User: A tryptophan on a helix is the most distinctive residue at this site on AlpA, a predicted DNA-binding transcriptional regulator from Nitrosomonadales.

The target is: MQLNIQTRTTTFLRLPKVREIAGGVASSTIWGWVKAGKFPKPIKLSENCTAWKAADVEAWAQDRIAASQDAEV

The starting minibinder, 83 residues long, is: SEEEEKKAAERAADKLEKRFEKNGLDKDSVIDYMGIALIYGMKKRARKQYKKVVKKNPDPELVAEAKDILDKVEAAADDDDDD

Folding the sequences together gives this model.
Amino acid sequence: MQLNIQTRTTTFLRLPKVREIAGGVASSTIWGWVKAGKFPKPIKLSENCTAWKAADVEAWAQDRIAASQDAEV
Amino acid sequence: SEEEEKKAAERAADKLEKRFEKNGLDKDSVIDYMGIALIYGMKKRARKQYKKVVKKNPDPELVAEAKDILDKVEAAADDDDDD
Repeated sequence: MQLNIQTRTTTFLRLPKVREIAGGVASSTIWGWVKAGKFPKPIKLSENCTAWKAADVEAWAQDRIAASQDAEV
Repeated sequence: SEEEEKKAAERAADKLEKRFEKNGLDKDSVIDYMGIALIYGMKKRARKQYKKVVKKNPDPELVAEAKDILDKVEAAADDDDDD
């Protein structure tokens, strides 16, 4: 019954999910954006596990959405 | 600092290399390695790792993704040939 009691989804996202959120872009695109300072840097969850904070990716996505909506003020 | 970040990145790359020796070249870890190499300009490491992928795990999708990252590494303005 309580196999998955989470108030939110994941706190961390691996690259495949990050790619999906970014619109299905290539892995090289994500990494290139990180190098250029246009995408949040990942963090290291363990010795062999690199991930992104979901909050950082979400903030990036919201910034992209806001830019595309173009505030009419 | 930048120096501390690069040293941490080098340690991460070293740990991933040990993982590859024990566990093989899984797609996610290989792509993480190539990405770290891109961010910190580790040209020589990226080339060596790409060659290992082609030889040991030539999954077409993985090879293509790794090649795309390697191409960005090779094109980067930071042409540091330390390694």

Expert: All structures and binding outcomes here are computed predictions, with no assay behind them. Every mutation is made in the binder, on the best design so far, called the baseline.

User: In binder helix 4, E65 forms a salt bridge with target R19 and a hydrogen bond to target S27, while I69 rests against target S28. Is E65Y/I69T predicted to be a stronger binder than the start, or a weaker one?

Expert: A far weaker one, with no reliable docked arrangement, so the start remains the baseline. Losing the charge pair or shrinking the isoleucine could be responsible, but this variant cannot separate the two.

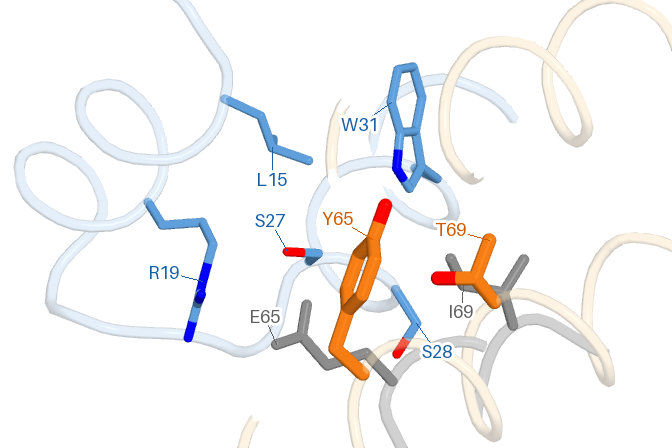
E65Y/I69T near target L15, R19, S27, S28 and W31, with old side chains gray, new ones orange and target residues blue. Throughout, dashed lines are the polar contacts of just the one model drawn; the text follows the consensus of the predictions, so the two can differ.

User: K15 in binder helix 1 grazes target E47 and N48. L38 in helix 2 lies against target W31 and K35, with a backbone hydrogen bond to the latter. Does K15Q/L38F make the binder less effective?

Expert: No, it is predicted to be more effective, and becomes the baseline. Q15 hydrogen-bonds to target K44 and meets target E47. F38 keeps the leucine's contacts and adds target G32, while binder I39 gains packing against target K35. A flat ring plausibly suits the space over a glycine, though either mutation could account for the gain.

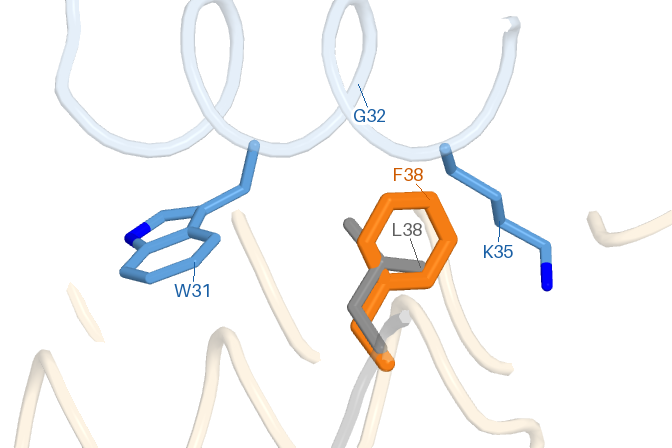
L38F beside target W31, G32 and K35.

User: Binder I39 sits against target W31, V34 and K35, its backbone hydrogen-bonded to that lysine. Where does I39Q land relative to the baseline?

Expert: Far below it in the predictions, with no convincing placement. A polar amide is probably a poor partner for this hydrophobic patch.

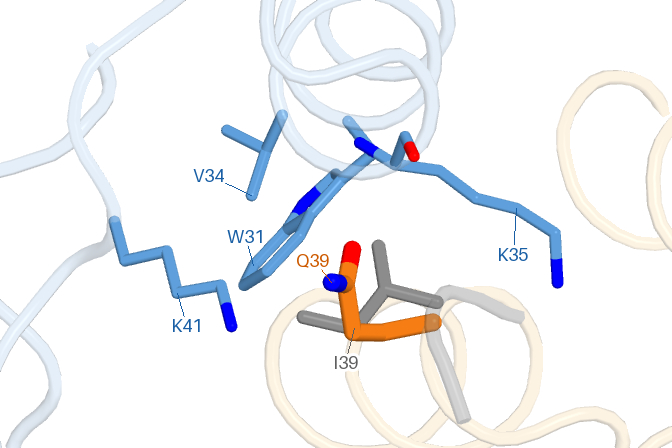
I39Q among target W31, V34, K35 and K41.

User: Binder R19, in helix 1, leans on target N48, and binder I69 now touches target S28 and W31. Does R19E/I69K improve binding?

Expert: No, predicted binding declines sharply, and the complex is too uncertain to show contacts. A charged lysine may be costly to bury beside the tryptophan, and the glutamate may repel target E47, but neither effect is isolated.

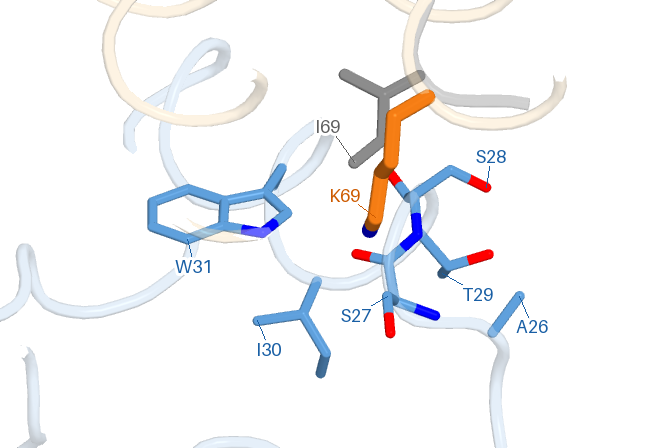
I69K, overlaid on the earlier design's pose, beside target A26 through W31.

User: In this baseline, binder E65 hydrogen-bonds to target S27. Tell me plainly whether E65W helps or harms binding.

Expert: It harms predicted binding badly, leaving no dependable pose. Both variants with an aromatic here fare poorly, suggesting that this polar spot prefers a carboxylate to a bulky ring.

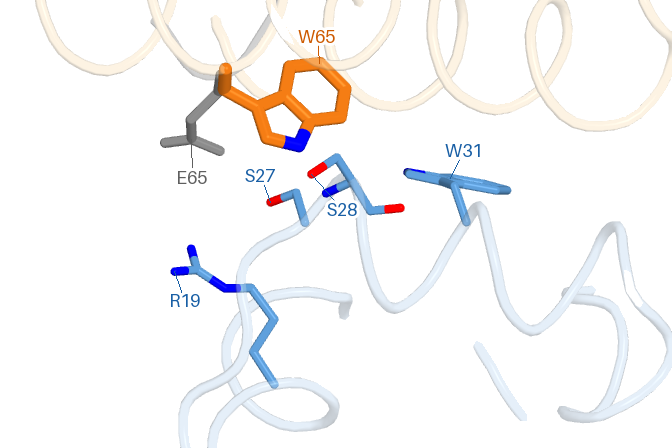
E65W, overlaid on the earlier design's pose, near target R19, S27, S28 and W31.

User: D68 in binder helix 4 only brushes target S28. Does D68A bind more tightly or more loosely than the baseline?

Expert: More tightly, by prediction, and it is carried forward. Alanine touches that serine just as lightly, so the contacts don't explain the gain. It may steady the helix or remove an unpaired charge from the rim.

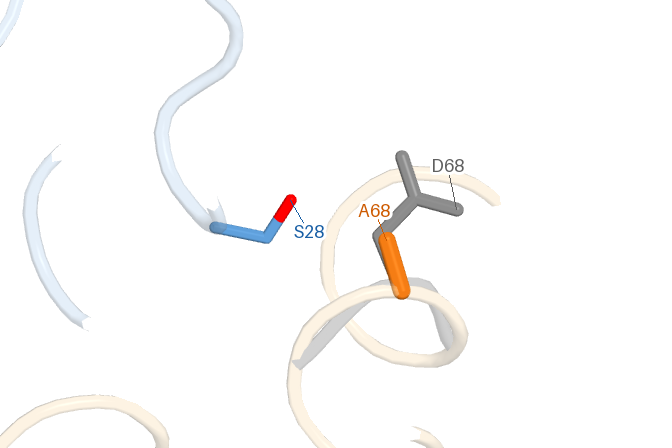
D68A next to target S28.

User: Binder R19 still rests on target N48. Which better describes R19W, a stronger binder or a weaker one?

Expert: A stronger one as modelled, making it the new baseline. W19 covers both E47 and N48 in a target loop. Binder S29 gains a hydrogen bond to the backbone of target N48, and binder I36 reaches target W31. The broad ring probably gives the loop a firmer surface than flexible arginine does.

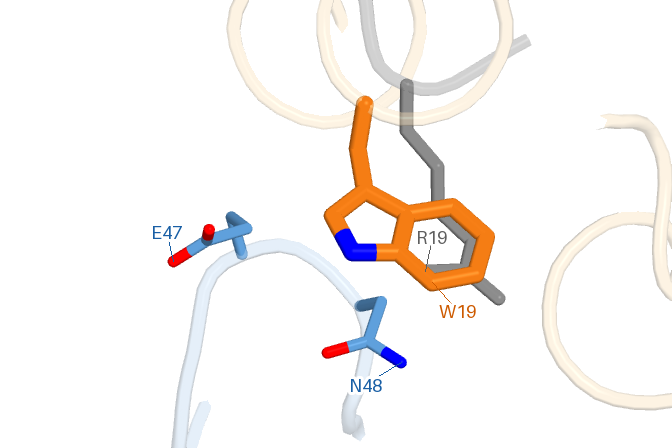
R19W beside target E47 and N48.

User: Binder I39 contacts target W31, V34 and K35. Does I39V render the binder less effective?

Expert: No, it is expected to be about equally effective, and the baseline keeps isoleucine. Valine meets the same residues and adds a backbone hydrogen bond to target K35, while binder Q15 regains its bond to target K44. A smaller branched hydrophobe apparently suffices.

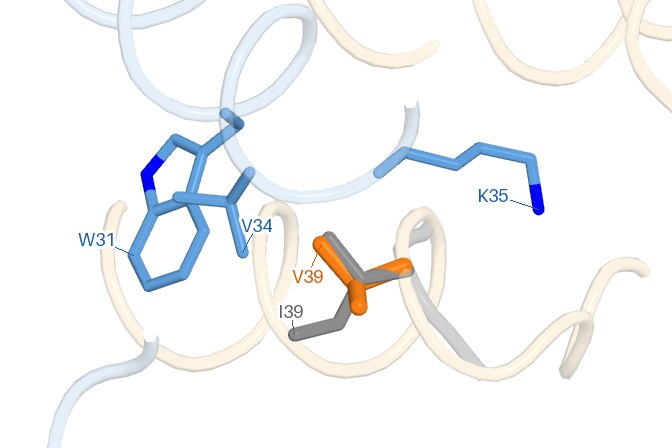
I39V against target W31, V34 and K35.

User: D28 in binder helix 2 skims target R14 and P16. Where does D28N land?

Expert: On par in predicted binding, so the baseline stands. Asparagine stays just as peripheral, suggesting that the charge here matters little.

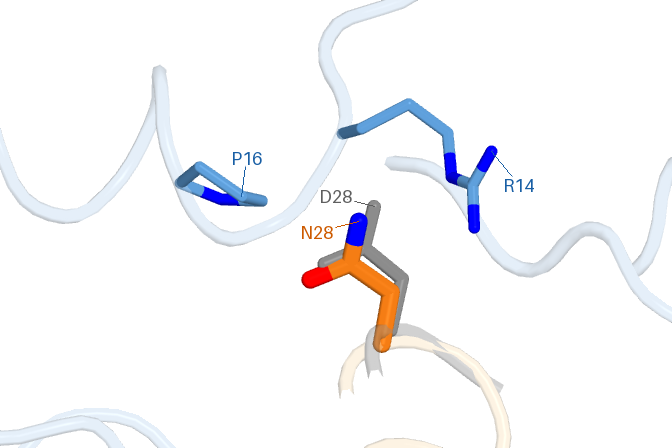
D28N near target R14 and P16.

User: Binder F38 covers target W31, G32 and K35, and binder I39 meets target W31, V34 and K35. Does F38W/I39Y improve on the baseline?

Expert: No, computed binding falls steeply. W38 keeps the same partners, but Y39 leaves target W31, lying against target V34, K35 and K41. New hydrogen bonds join its backbone to target K35, and binder D32 to the backbone of target T50. However, binder I36 and I69 lose target W31, and binder K72 loses target G32. Together, the larger rings may wedge the binder away from the tryptophan.

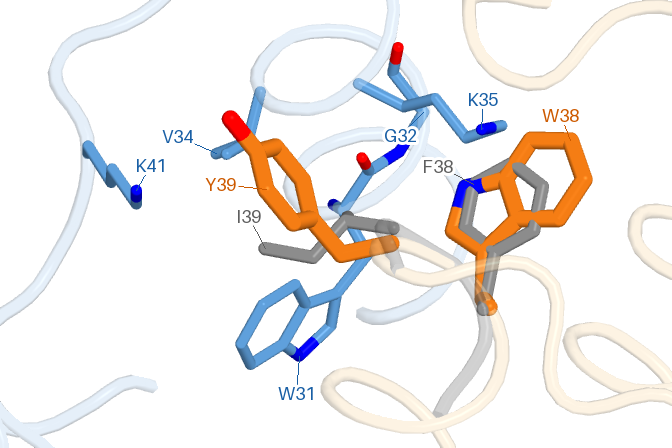
F38W/I39Y with target W31, G32, V34, K35 and K41.

User: E5 in binder helix 1 forms a salt bridge with target K41. Does E5Y help or harm?

Expert: It harms predicted binding. Tyrosine hardly reaches the lysine, and the missing charge pair is the likely cost.

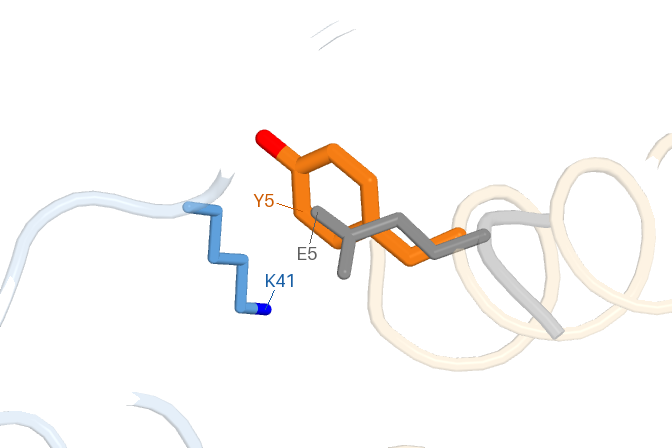
E5Y beside target K41.

User: Binder D28 lightly touches target R14 and P16, while K72 in binder helix 4 lies along target S28 and G32. Does D28T/K72S bind more tightly or more loosely?

Expert: Neither; it is predicted to bind about as well, and is not kept. T28 settles against target P16, while S72 has no lasting target contact. A gain may offset a loss, or both may matter little.

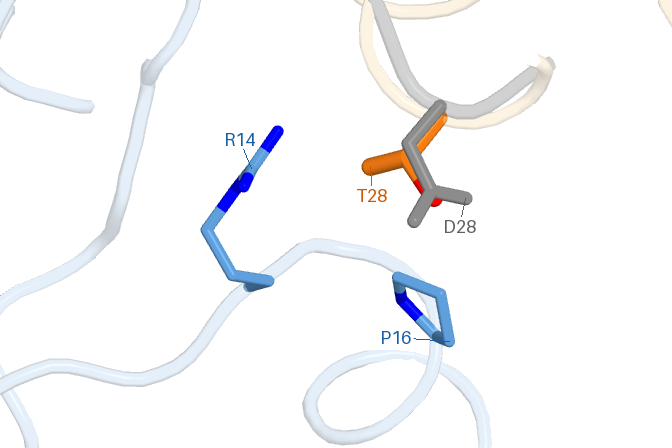
D28T near target R14 and P16.

User: Binder I69 nestles against target S28 and W31. Is I69L a stronger binder or a weaker one?

Expert: A weaker one, as computed. Leucine keeps both partners. Binder L16 gains contact with target E47, binder D32 bonds to the backbone of target T50, and the backbone of binder I39 bonds to target K35. Yet binder I36 loses target W31, and binder K72 loses target G32. Isoleucine's branching may set how the helices sit around the tryptophan.

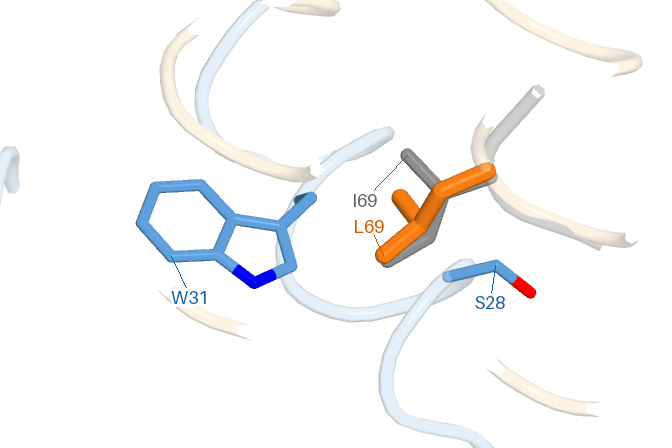
I69L against target S28 and W31.

User: Binder E5 pairs with target K41, and G41, in a binder loop, grazes target K35. Does E5G/G41F make the binder less effective?

Expert: Yes, far less in the predictions, with no trustworthy pose. Glycine cannot form the salt bridge and may loosen helix 1, while phenylalanine may strain the loop. Their separate shares are unknown.

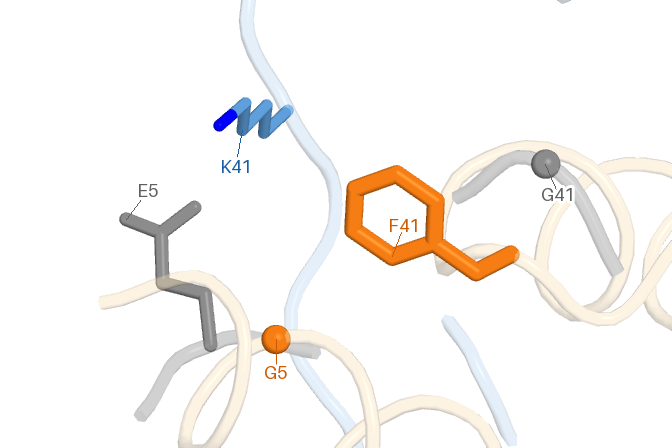
E5G/G41F, overlaid on the earlier design's pose, with target K41.

User: In binder helix 1, E3 has no consistent target contact, and L16 touches target N48. Where does E3I/L16F land?

Expert: Above the baseline in predicted binding, and both mutations are kept. I3 remains off the interface. F16 holds target N48 and forms a backbone-to-backbone hydrogen bond with target E47. Binder Q15 now rests on target K44, and binder S29 adds packing and another hydrogen bond with target N48. The ring may seat the target loop better, though I3 could also contribute.

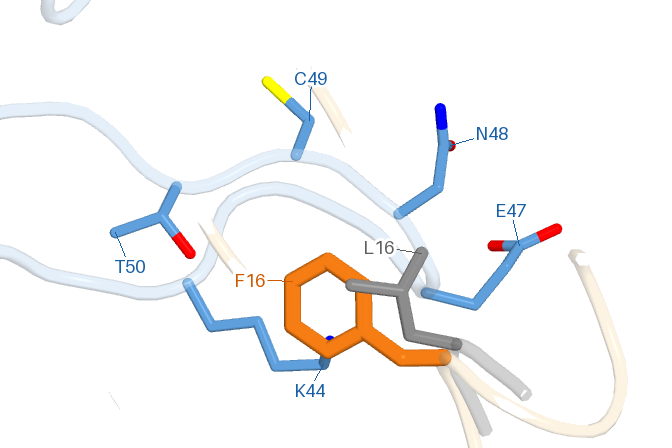
L16F with target K44, E47, N48, C49 and T50.

User: I31 in binder helix 2 now only brushes target L15, S27 and W31. Does I31F improve binding?

Expert: No, modelled binding declines greatly. F31 gains a backbone hydrogen bond to target W31, while binder S29 loses its packing against target N48. These contacts hardly explain so large a drop; the ring may be too bulky here.

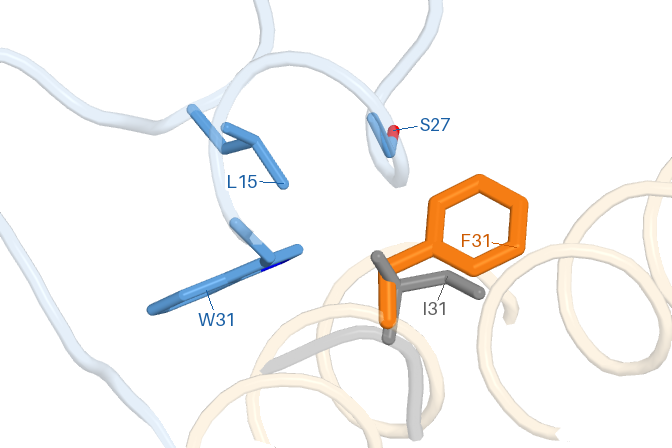
I31F near target L15, S27 and W31.

User: Which design is best overall?

Expert: The one carrying E3I/K15Q/L16F/R19W/L38F/D68A. It is predicted to bind far better than the start, with a confidently modelled interface.

Its sequence is: SEIEEKKAAERAADQFEKWFEKNGLDKDSVIDYMGIAFIYGMKKRARKQYKKVVKKNPDPELVAEAKAILDKVEAAADDDDDD

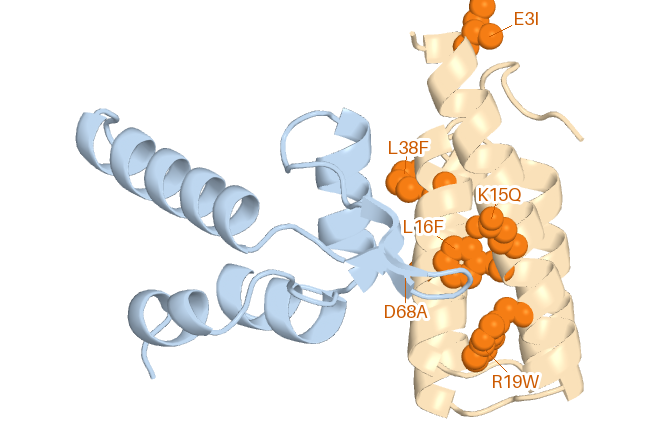
The final complex, with the target pale blue, the binder pale orange and side chains that differ from the start as orange spheres.

User: What does this target want from a binder?

Expert: The predictions favor a closely fitted hydrophobic cluster around target W31, built from binder I36, F38, I69 and either isoleucine or valine at 39. They also favor aromatics against the target's E47–N48 loop, most clearly at binder position 19 and probably at 16.

Around these patches, they favor polar partners: binder E5 for target K41, and binder E65 for target S27. The final model also pairs binder S29 with target N48, and binder D32 with target R14 and T50, though no variant tests those binder positions. Alanine is preferred to aspartate at binder position 68, while 28 appears tolerant.

They argue against polar or charged replacements at binder positions 39 and 69, and against bulky rings at 5, 31 and 65 or enlarging 38 and 39 together. Near the tryptophan, shape seems to count alongside hydrophobicity, since even leucine at 69 is predicted to weaken binding.